# Designing a minibinder for a Nitrosomonas DUF3293 protein

Our target is a DUF3293 domain-containing protein from Nitrosomonas.

Target sequence: MILNNSEISPDLVTNYCRTVYQVGIGVDALNLHIDQYSKPLQELLVLKNVSNAVIVSAYNPFSQIQSHERNLTAHAALLEILRRDTVSIIESKNIDPSGFWADEKSICVFGMNIVTARALGRQFSQNAVVWIGCDAAPRIVLLR

Starting binder: DAEQLLEMLERLVKIQRAYQQGDPEAGEKLRFPVYYLRRNQGQSPEALARLGEDPSLSPEERERFRQYSQEFRSIEEDLAAYLARQ

Co-folded model of the target and the binder:
Amino acid sequence: MILNNSEISPDLVTNYCRTVYQVGIGVDALNLHIDQYSKPLQELLVLKNVSNAVIVSAYNPFSQIQSHERNLTAHAALLEILRRDTVSIIESKNIDPSGFWADEKSICVFGMNIVTARALGRQFSQNAVVWIGCDAAPRIVLLR
Amino acid sequence: DAEQLLEMLERLVKIQRAYQQGDPEAGEKLRFPVYYLRRNQGQSPEALARLGEDPSLSPEERERFRQYSQEFRSIEEDLAAYLARQ
């Protein structure tokens, strides 16, 4: 049952909150959890001299499955926009611990303000973005 | 997209197998996938059976959907049993 004050079902929101947001590749990757402070993330924000970041995916618009090809094409379009804007980014991956969803490619964008972050998420038809404020505790921000 | 749906169903069957083998966390892992397939994808054993007869799909895809029609019913029964114990 969908709540009256949101177009996004509570079950989808719960699933977003259970997802592991892995920033980086390999042994140095940071595994981030919604509403949980991350000291390594805080240190990364300091190292990059920024107070905020956002994790954005272009996969499966509105949480509707689509082909791998369309997902990769959308991800490439997101990357192109971000690289043109001379922003600091790190590749990331959204991991469903249940294994039901395949891993989703995403991008952690450093120093982007919340207004721009929300607009970017909406441009790629996303239900949510992951917002990282100066407290280094990732939060779900619903876009609809 | 039939291939993505088949991949999701395959992953859901793996979660069910873990539940049937006694994994204490697997029952809760069935809840969201069953809800998502029912609500967001309009799937059911009957809908999957119809995909098993869809002439736009390959013979291999049709057979997989016929098998998953039976398996999805079993998964829904396991979820119901899990929820009844909570």
């Amino acid at each position: 049952m969908i709540l009256n004050n949101s177009e996004i079902s509570p079950d989808l929101v719960t699933n977003y909150c259970r997802t592991v947001y892995q920033v980086g590749i390999g042994v140095d990757a940071l595994n981030l959890h919604i509403d949980q402070y991350s000291k390594p993330l805080q240190e990364l924000l300091v190292l990059k001299n920024v107070s905020n970041a956002v994790i954005v995916s272009a996969y499966n618009p509105f949480s509707q499955i689509q082909s791998h090809e369309r997902n990769l094409t959308a991800h490439a379009a997101l990357l192109e926009i971000l690289r043109r804007d001379t922003v600091s980014i790190i590749e990331s991956k959204n991991i469903d611990p249940s294994g039901f969803w395949a891993d989703e490619k995403s991008i952690c964008v450093f120093g982007m303000n919340i207004v721009t972050a929300r607009a970017l998420g909406r441009q790629f038809s996303q239900n949510a973005v992951v917002w990282i404020g100066c407290d280094a505790a990732p939060r779900i921000v619903l876009l609809r | 997209d039939a291939e993505q749906l088949l991949e999701m169903l395959e992953r859901l069957v793996k979660i069910q197998r873990a539940y049937q083998q006694g994994d204490p966390e697997a029952g809760e892992k069935l809840r969201f996938p069953v809800y998502y397939l029912r609500r967001n994808q309009g799937q059911s054993p009957e809908a999957l059976a119809r995909l098993g007869e869809d002439p736009s799909l390959s013979p291999e895809e049709r057979e997989r959907f016929r098998q998953y029609s039976q398996e999805f019913r079993s998964i829904e029964e396991d979820l119901a049993a899990y929820l009844a114990r909570q």

Every structure and binding effect we discuss is computed rather than measured.

## Round 1: Q4->N/L37->Y

We begin with two binder changes. Q4, in helix 1, rests against target I65 and Q66 and hydrogen-bonds to the Q66 backbone. L37, in helix 2, touches target F100.

The pair underperforms the starting design in silico by a wide margin, with no reliable binding pose. Asparagine may be too short, or tyrosine too bulky, but we cannot separate them.

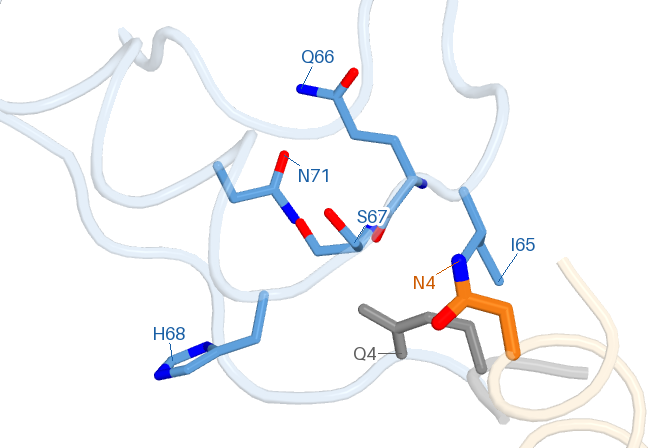
Q4->N near target I65, Q66 and S67, with the old side chain gray, the new one orange and target residues blue. In every panel, a dashed line is a polar contact in that particular model; the description keeps to bonds found in a majority of the models.

## Round 2: Q4->E

Now binder Q4, the neighbor of target I65 and Q66, changes alone to the similarly sized glutamate.

This underperforms in silico, and its placement is uncertain. Glutamate lacks the amide hydrogen-bond donor, which might matter here. We keep the starting design.

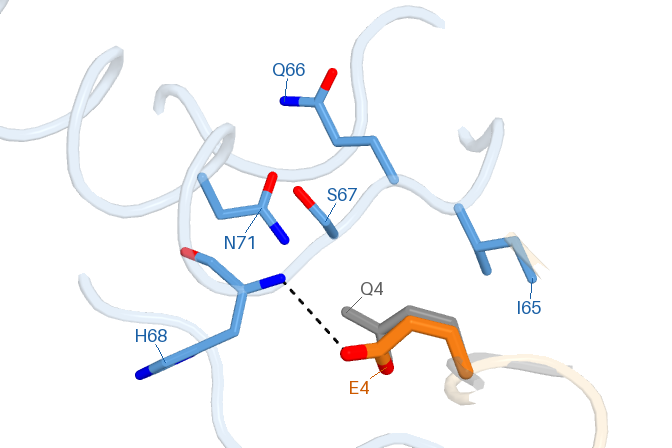
Q4->E beside target I65, Q66, S67 and H68.

## Round 3: M8->Y/F32->K

Binder M8, in helix 1, contacts target I65, F100 and W101. Binder F32, in helix 2, spans target D11, L12, N15, F100 and W101.

In silico, the variant underperforms heavily and has no dependable pose. A larger ring might crowd position 8, and lysine brings charge beside hydrophobic groups. Either could be responsible.

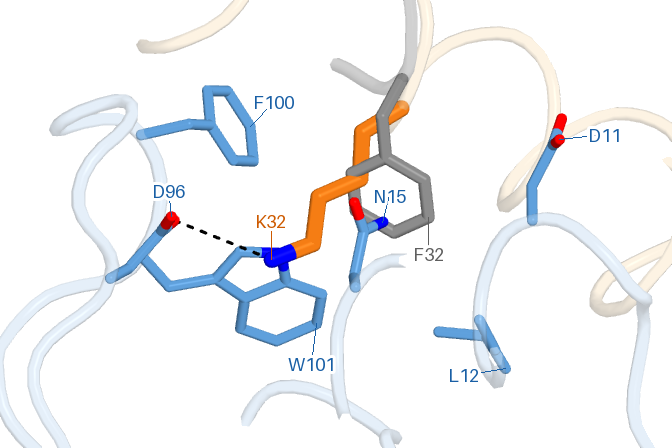
F32->K among target D11, L12, N15, F100 and W101.

## Round 4: Q4->E/F32->I

Glutamate again replaces binder Q4 beside target I65 and Q66, while isoleucine replaces the F32 ring lying between target D11 and W101.

Together they outperform the start in silico, and this becomes the current lead. E4 touches target I65 and S67, without the Q66 hydrogen bond. I32 meets target D11, T14, N15 and W101, leaving L12 and F100. Since Q4->E alone was unfavorable, a compact hydrophobe may fit position 32 better, although I32 is untested alone and the changes may depend on each other.

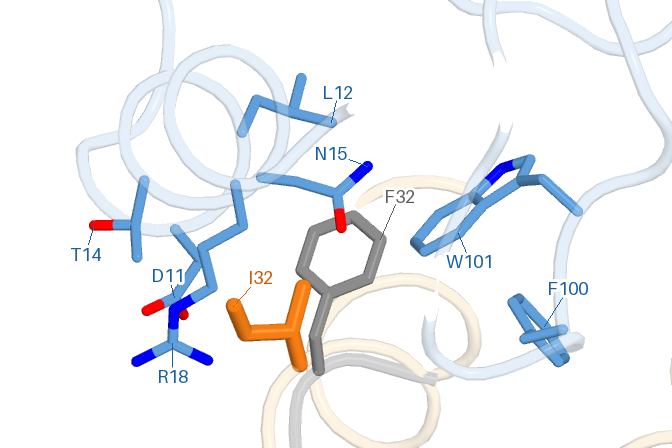
F32->I near target D11, T14, N15 and W101.

## Round 5: Q43->M

Binder Q43 sits in a loop and has no consistent contact with the target.

Methionine matches the current lead in silico, and we leave it behind. It finds no lasting partner either, which probably explains the indifference.

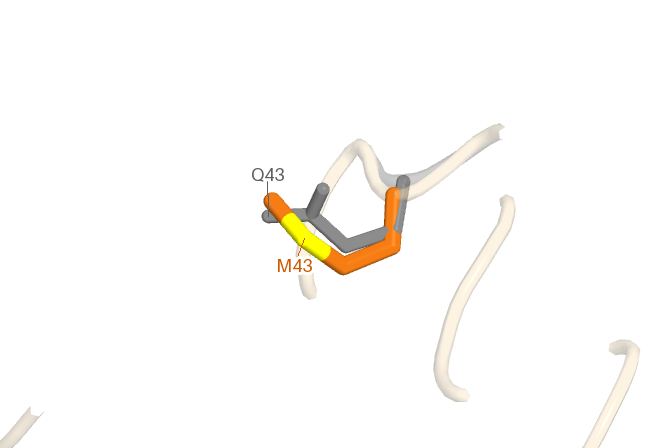
Q43->M, with no target residue close enough to draw.

## Round 6: I15->V

In the current lead, binder I15 extends from helix 1 to target S98 and F100. Valine is one carbon smaller.

The smaller residue underperforms in silico. V15 only grazes S98 and loses F100, suggesting that the extra carbon is needed to reach the ring.

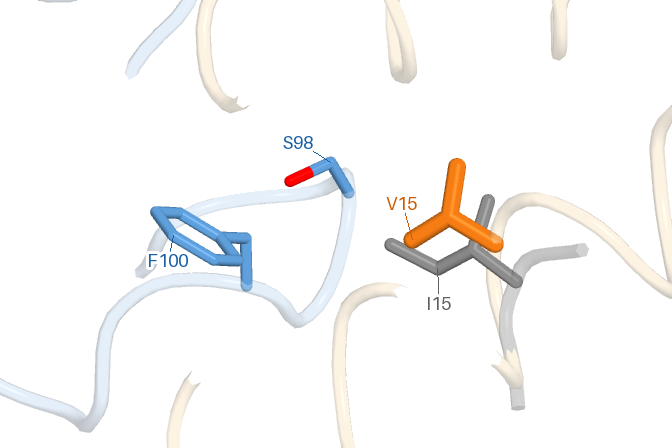
I15->V beside target S98 and F100.

## Round 7: N40->Q

Binder N40, in helix 2, hydrogen-bonds to target Q64. Glutamine lengthens it while keeping the amide.

In silico we get roughly a tie, so N40 stays. Q40 trades the hydrogen bond for contact with target L12, and the two interactions may be of similar value.

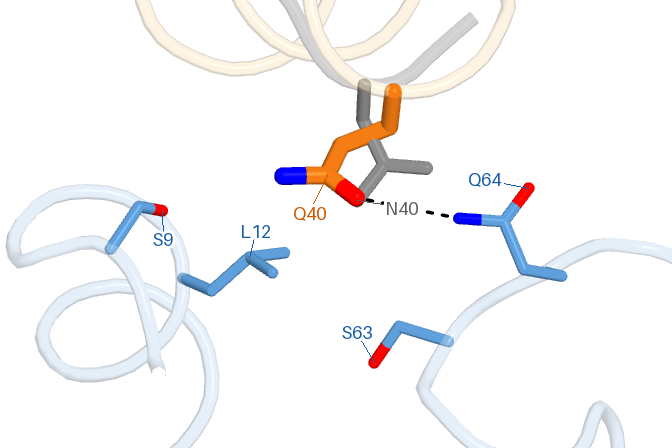
N40->Q near target L12, S63 and Q64.

## Round 8: Y36->N

Binder Y36, in helix 2, lies against target L12, F100 and W101 and hydrogen-bonds to the backbone of target S63.

Asparagine underperforms badly in silico, leaving no trustworthy pose. Tyrosine offers a broad ring with a hydroxyl at its tip, and a short amide probably cannot supply that surface or reach.

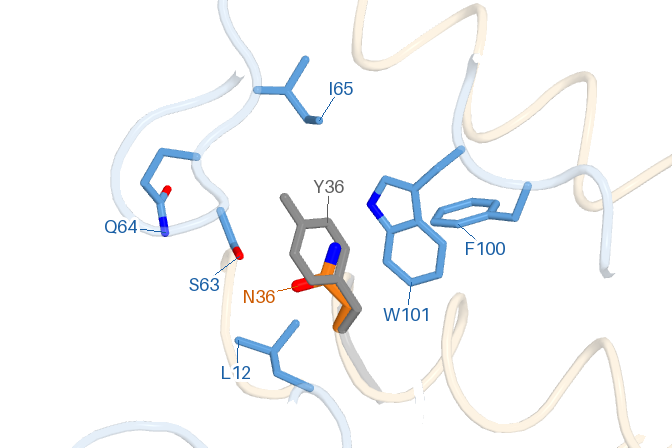
Y36->N laid onto the earlier design's pose, near target L12, S63, F100 and W101.

## Round 9: M8->Q

We return to binder M8, which touches target I65, F100 and W101, and try a polar side chain of similar length.

The result underperforms the current lead in silico by a long way. Q8 retains only F100. Binder P33 picks up target W101, but E4 loses target S67, and Y36 loses target L12 and its S63 hydrogen bond. This patch seems to need methionine's nonpolar character, and disturbing it appears to unsettle neighboring contacts.

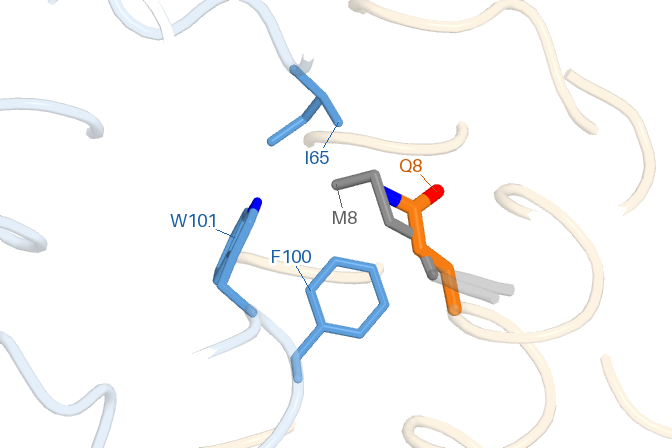
M8->Q facing target I65, F100 and W101.

## Round 10: P33->Y

Binder P33 sits within helix 2, against target F100. Tyrosine puts a much larger ring there.

It underperforms sharply in silico, and the complex cannot be placed with confidence. There may be too little room, or proline itself may matter.

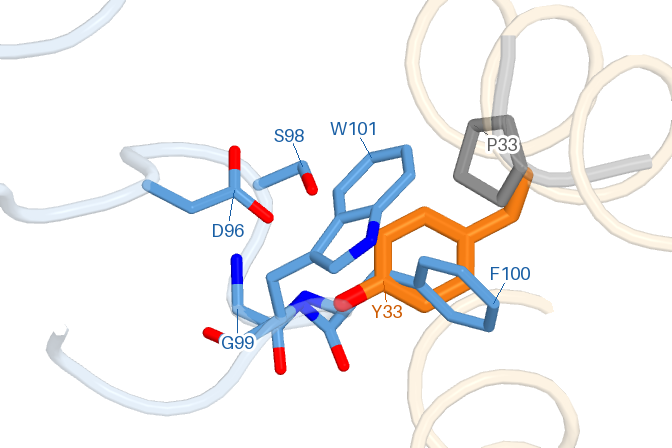
P33->Y laid onto the earlier design's pose, near target S98, F100 and W101.

## Round 11: P33->A

Next we replace the same proline, beside target F100, with a small residue that favors helices.

Alanine also underperforms by a large margin in silico. A33 still touches F100, and binder N40 gains a backbone hydrogen bond with target Q64, while E4 loses target S67 and I32 loses target T14. These shifts hardly explain so large a drop, but bulk cannot be the whole story.

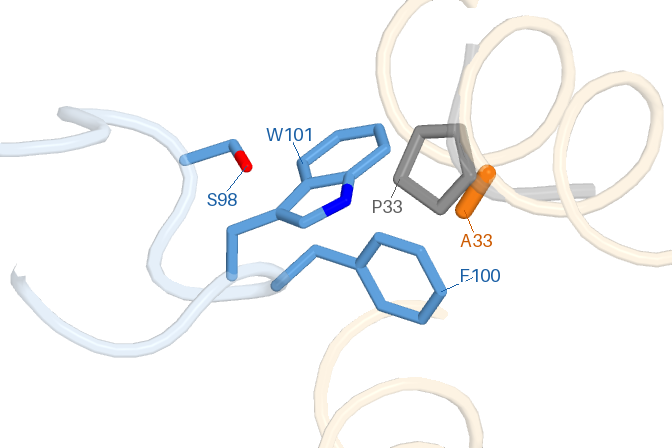
P33->A beside target S98, F100 and W101.

## Round 12: P33->G

Glycine removes the ring that binder P33 presents to target F100 and frees the backbone.

In silico, this strongly underperforms, with no credible pose. Larger, smaller and more flexible replacements all fare poorly, so proline's particular shape or backbone constraint may hold helix 2 in a useful geometry.

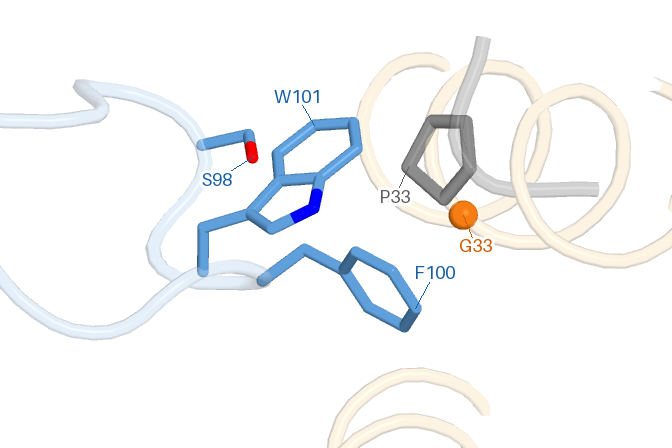
P33->G near target S98, F100 and W101.

## Round 13: Y35->R

Binder Y35, in helix 2, leans on the negatively charged target D11.

Arginine outperforms in silico and is carried forward in the current lead. R35 keeps the contact and adds a salt bridge to D11, so complementary charge is the likely reason. Elsewhere, binder P33 gains target W101 and Y36 loses target L12.

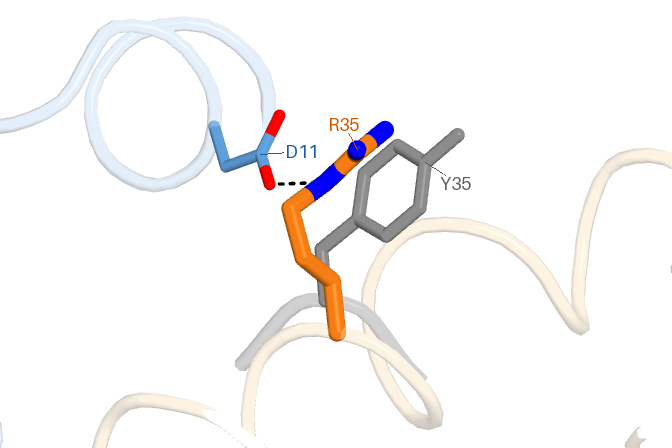
Y35->R next to target D11.

## Round 14: D1->M

Binder D1, at the nonhelical N terminus, only brushes target S67 in the current lead.

With methionine, the design outperforms in silico, and we adopt it. M1 settles against target I65 and Q66, although binder I15 loses target S98 and P33 loses target W101. A longer, nonpolar side chain probably covers I65 in a way that aspartate cannot.

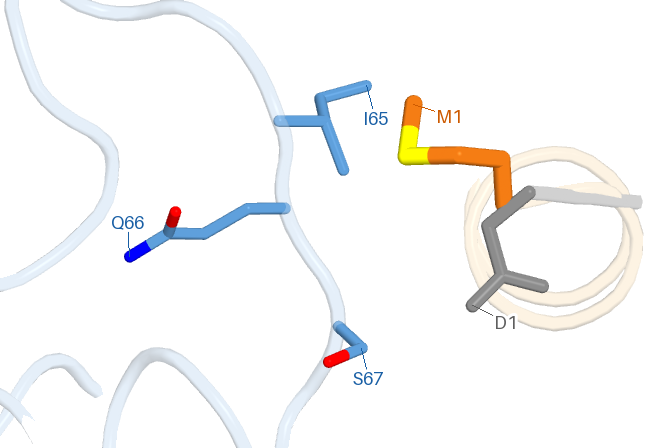
D1->M near target I65, Q66 and S67.

## Round 15: R39->L

Binder R39, in helix 2, makes only glancing contact with target D11.

Leucine underperforms dramatically in silico. The binder adopts a different pose, with L39 against target G24, D28 and I90 and its backbone hydrogen-bonded to that of target I25. Perhaps arginine's charge favors the original site, or an exposed leucine invites a competing one. A residue with little direct contact can still matter.

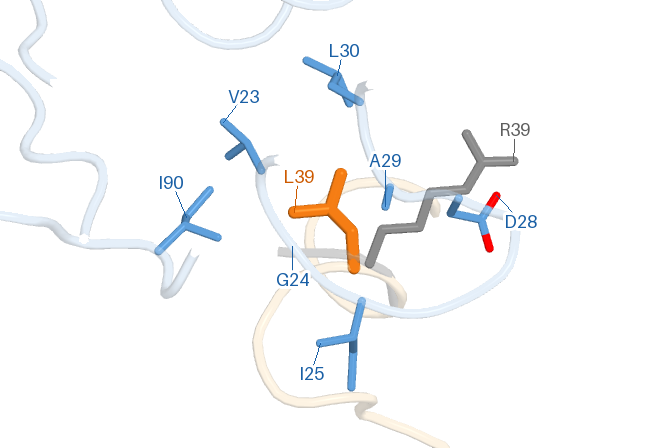
R39->L with the old binder laid onto the new pose, near target G24, I25, D28 and I90.

## Round 16: L12->I

The binder's own L12, in helix 1, touches target F100. Isoleucine keeps the size and moves the branch closer to the backbone.

This underperforms substantially in silico. I12 still touches F100, and binder E28 even gains a salt bridge with target R18, so the contacts do not explain the loss. The branching may suit the helix or its packing less well.

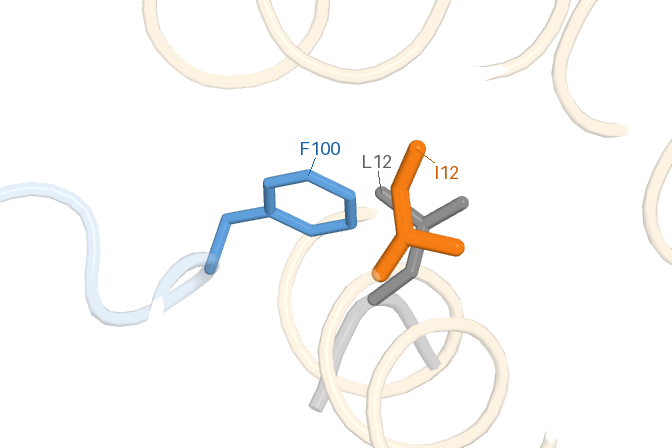
L12->I against target F100.

## Round 17: R35->Q/L37->D

Binder R35 forms the salt bridge with target D11, and binder L37 contacts target F100.

The double change falls far behind, underperforming in silico without a convincing pose. It removes a charge pair and puts an acid where a hydrophobe met an aromatic ring. Both are plausible costs, and neither is isolated.

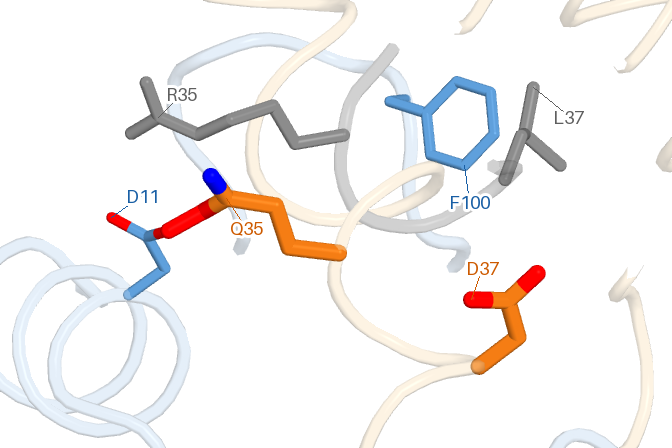
R35->Q/L37->D near target D11 and F100.

## Round 18: R35->E/N40->G

Here we reverse the charge of binder R35, the partner of target D11, and remove the side chain of binder N40, which hydrogen-bonds to target Q64.

In silico the pair underperforms, so the current lead stands. E35 puts negative charge close to D11, and G40 scarcely reaches Q64. Binder R31 takes over the D11 salt bridge, perhaps softening the loss, while M1 loses target I65. Repulsion and the missing hydrogen bond may both contribute.

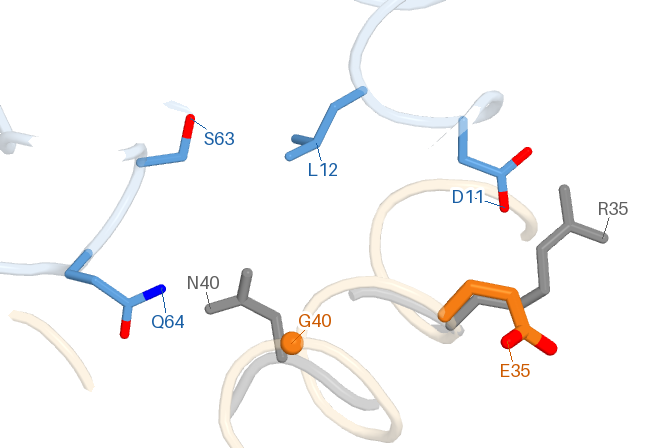
R35->E/N40->G near target D11, L12, S63 and Q64.

## What this target wants from a binder

The best design overall comes from round 14 and carries D1->M/Q4->E/F32->I/Y35->R. It far outperforms the start in silico, with a confidently predicted interface.

Final binder: MAEELLEMLERLVKIQRAYQQGDPEAGEKLRIPVRYLRRNQGQSPEALARLGEDPSLSPEERERFRQYSQEFRSIEEDLAAYLARQ

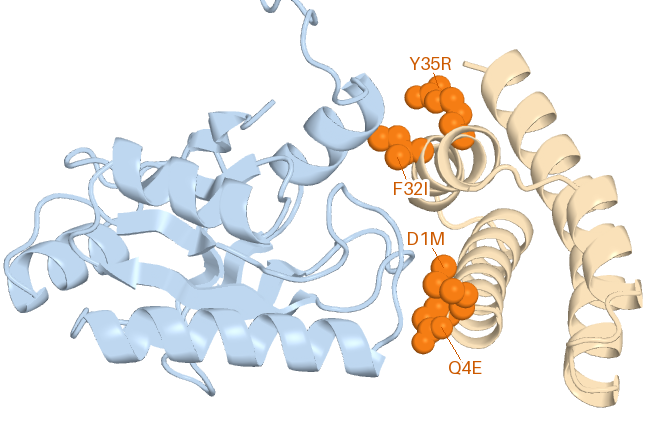
The final complex, with the target pale blue, the binder pale orange and side chains that differ from the start as orange spheres.

The predictions favor a closely fitted nonpolar surface around target F100, formed by binder M8, L12, I15, P33, Y36 and L37. Position 8 prefers methionine to a polar amide, 12 prefers leucine's branching, 15 needs isoleucine's reach, and 33 favors proline over every alternative tried. Y36 supplies both an aromatic face and a hydrogen bond to the target S63 backbone. Binder R11 also hydrogen-bonds to the F100 backbone, though it was never varied.

Around this center, the predictions favor positive charge at binder position 35, facing target D11, and methionine at position 1, covering target I65. They favor the compact I32 beside target W101 together with E4, which in the final model hydrogen-bonds to the backbone of target H68. Binder position 40 accepts either amide, and position 43 tolerates methionine.

The predictions argue against shortening or adding polarity to the side chains around F100, replacing P33, or swapping R39 for leucine. More tentatively, they discourage an acid facing D11. Even conservative changes at this hydrophobic center can carry a large cost in predicted binding.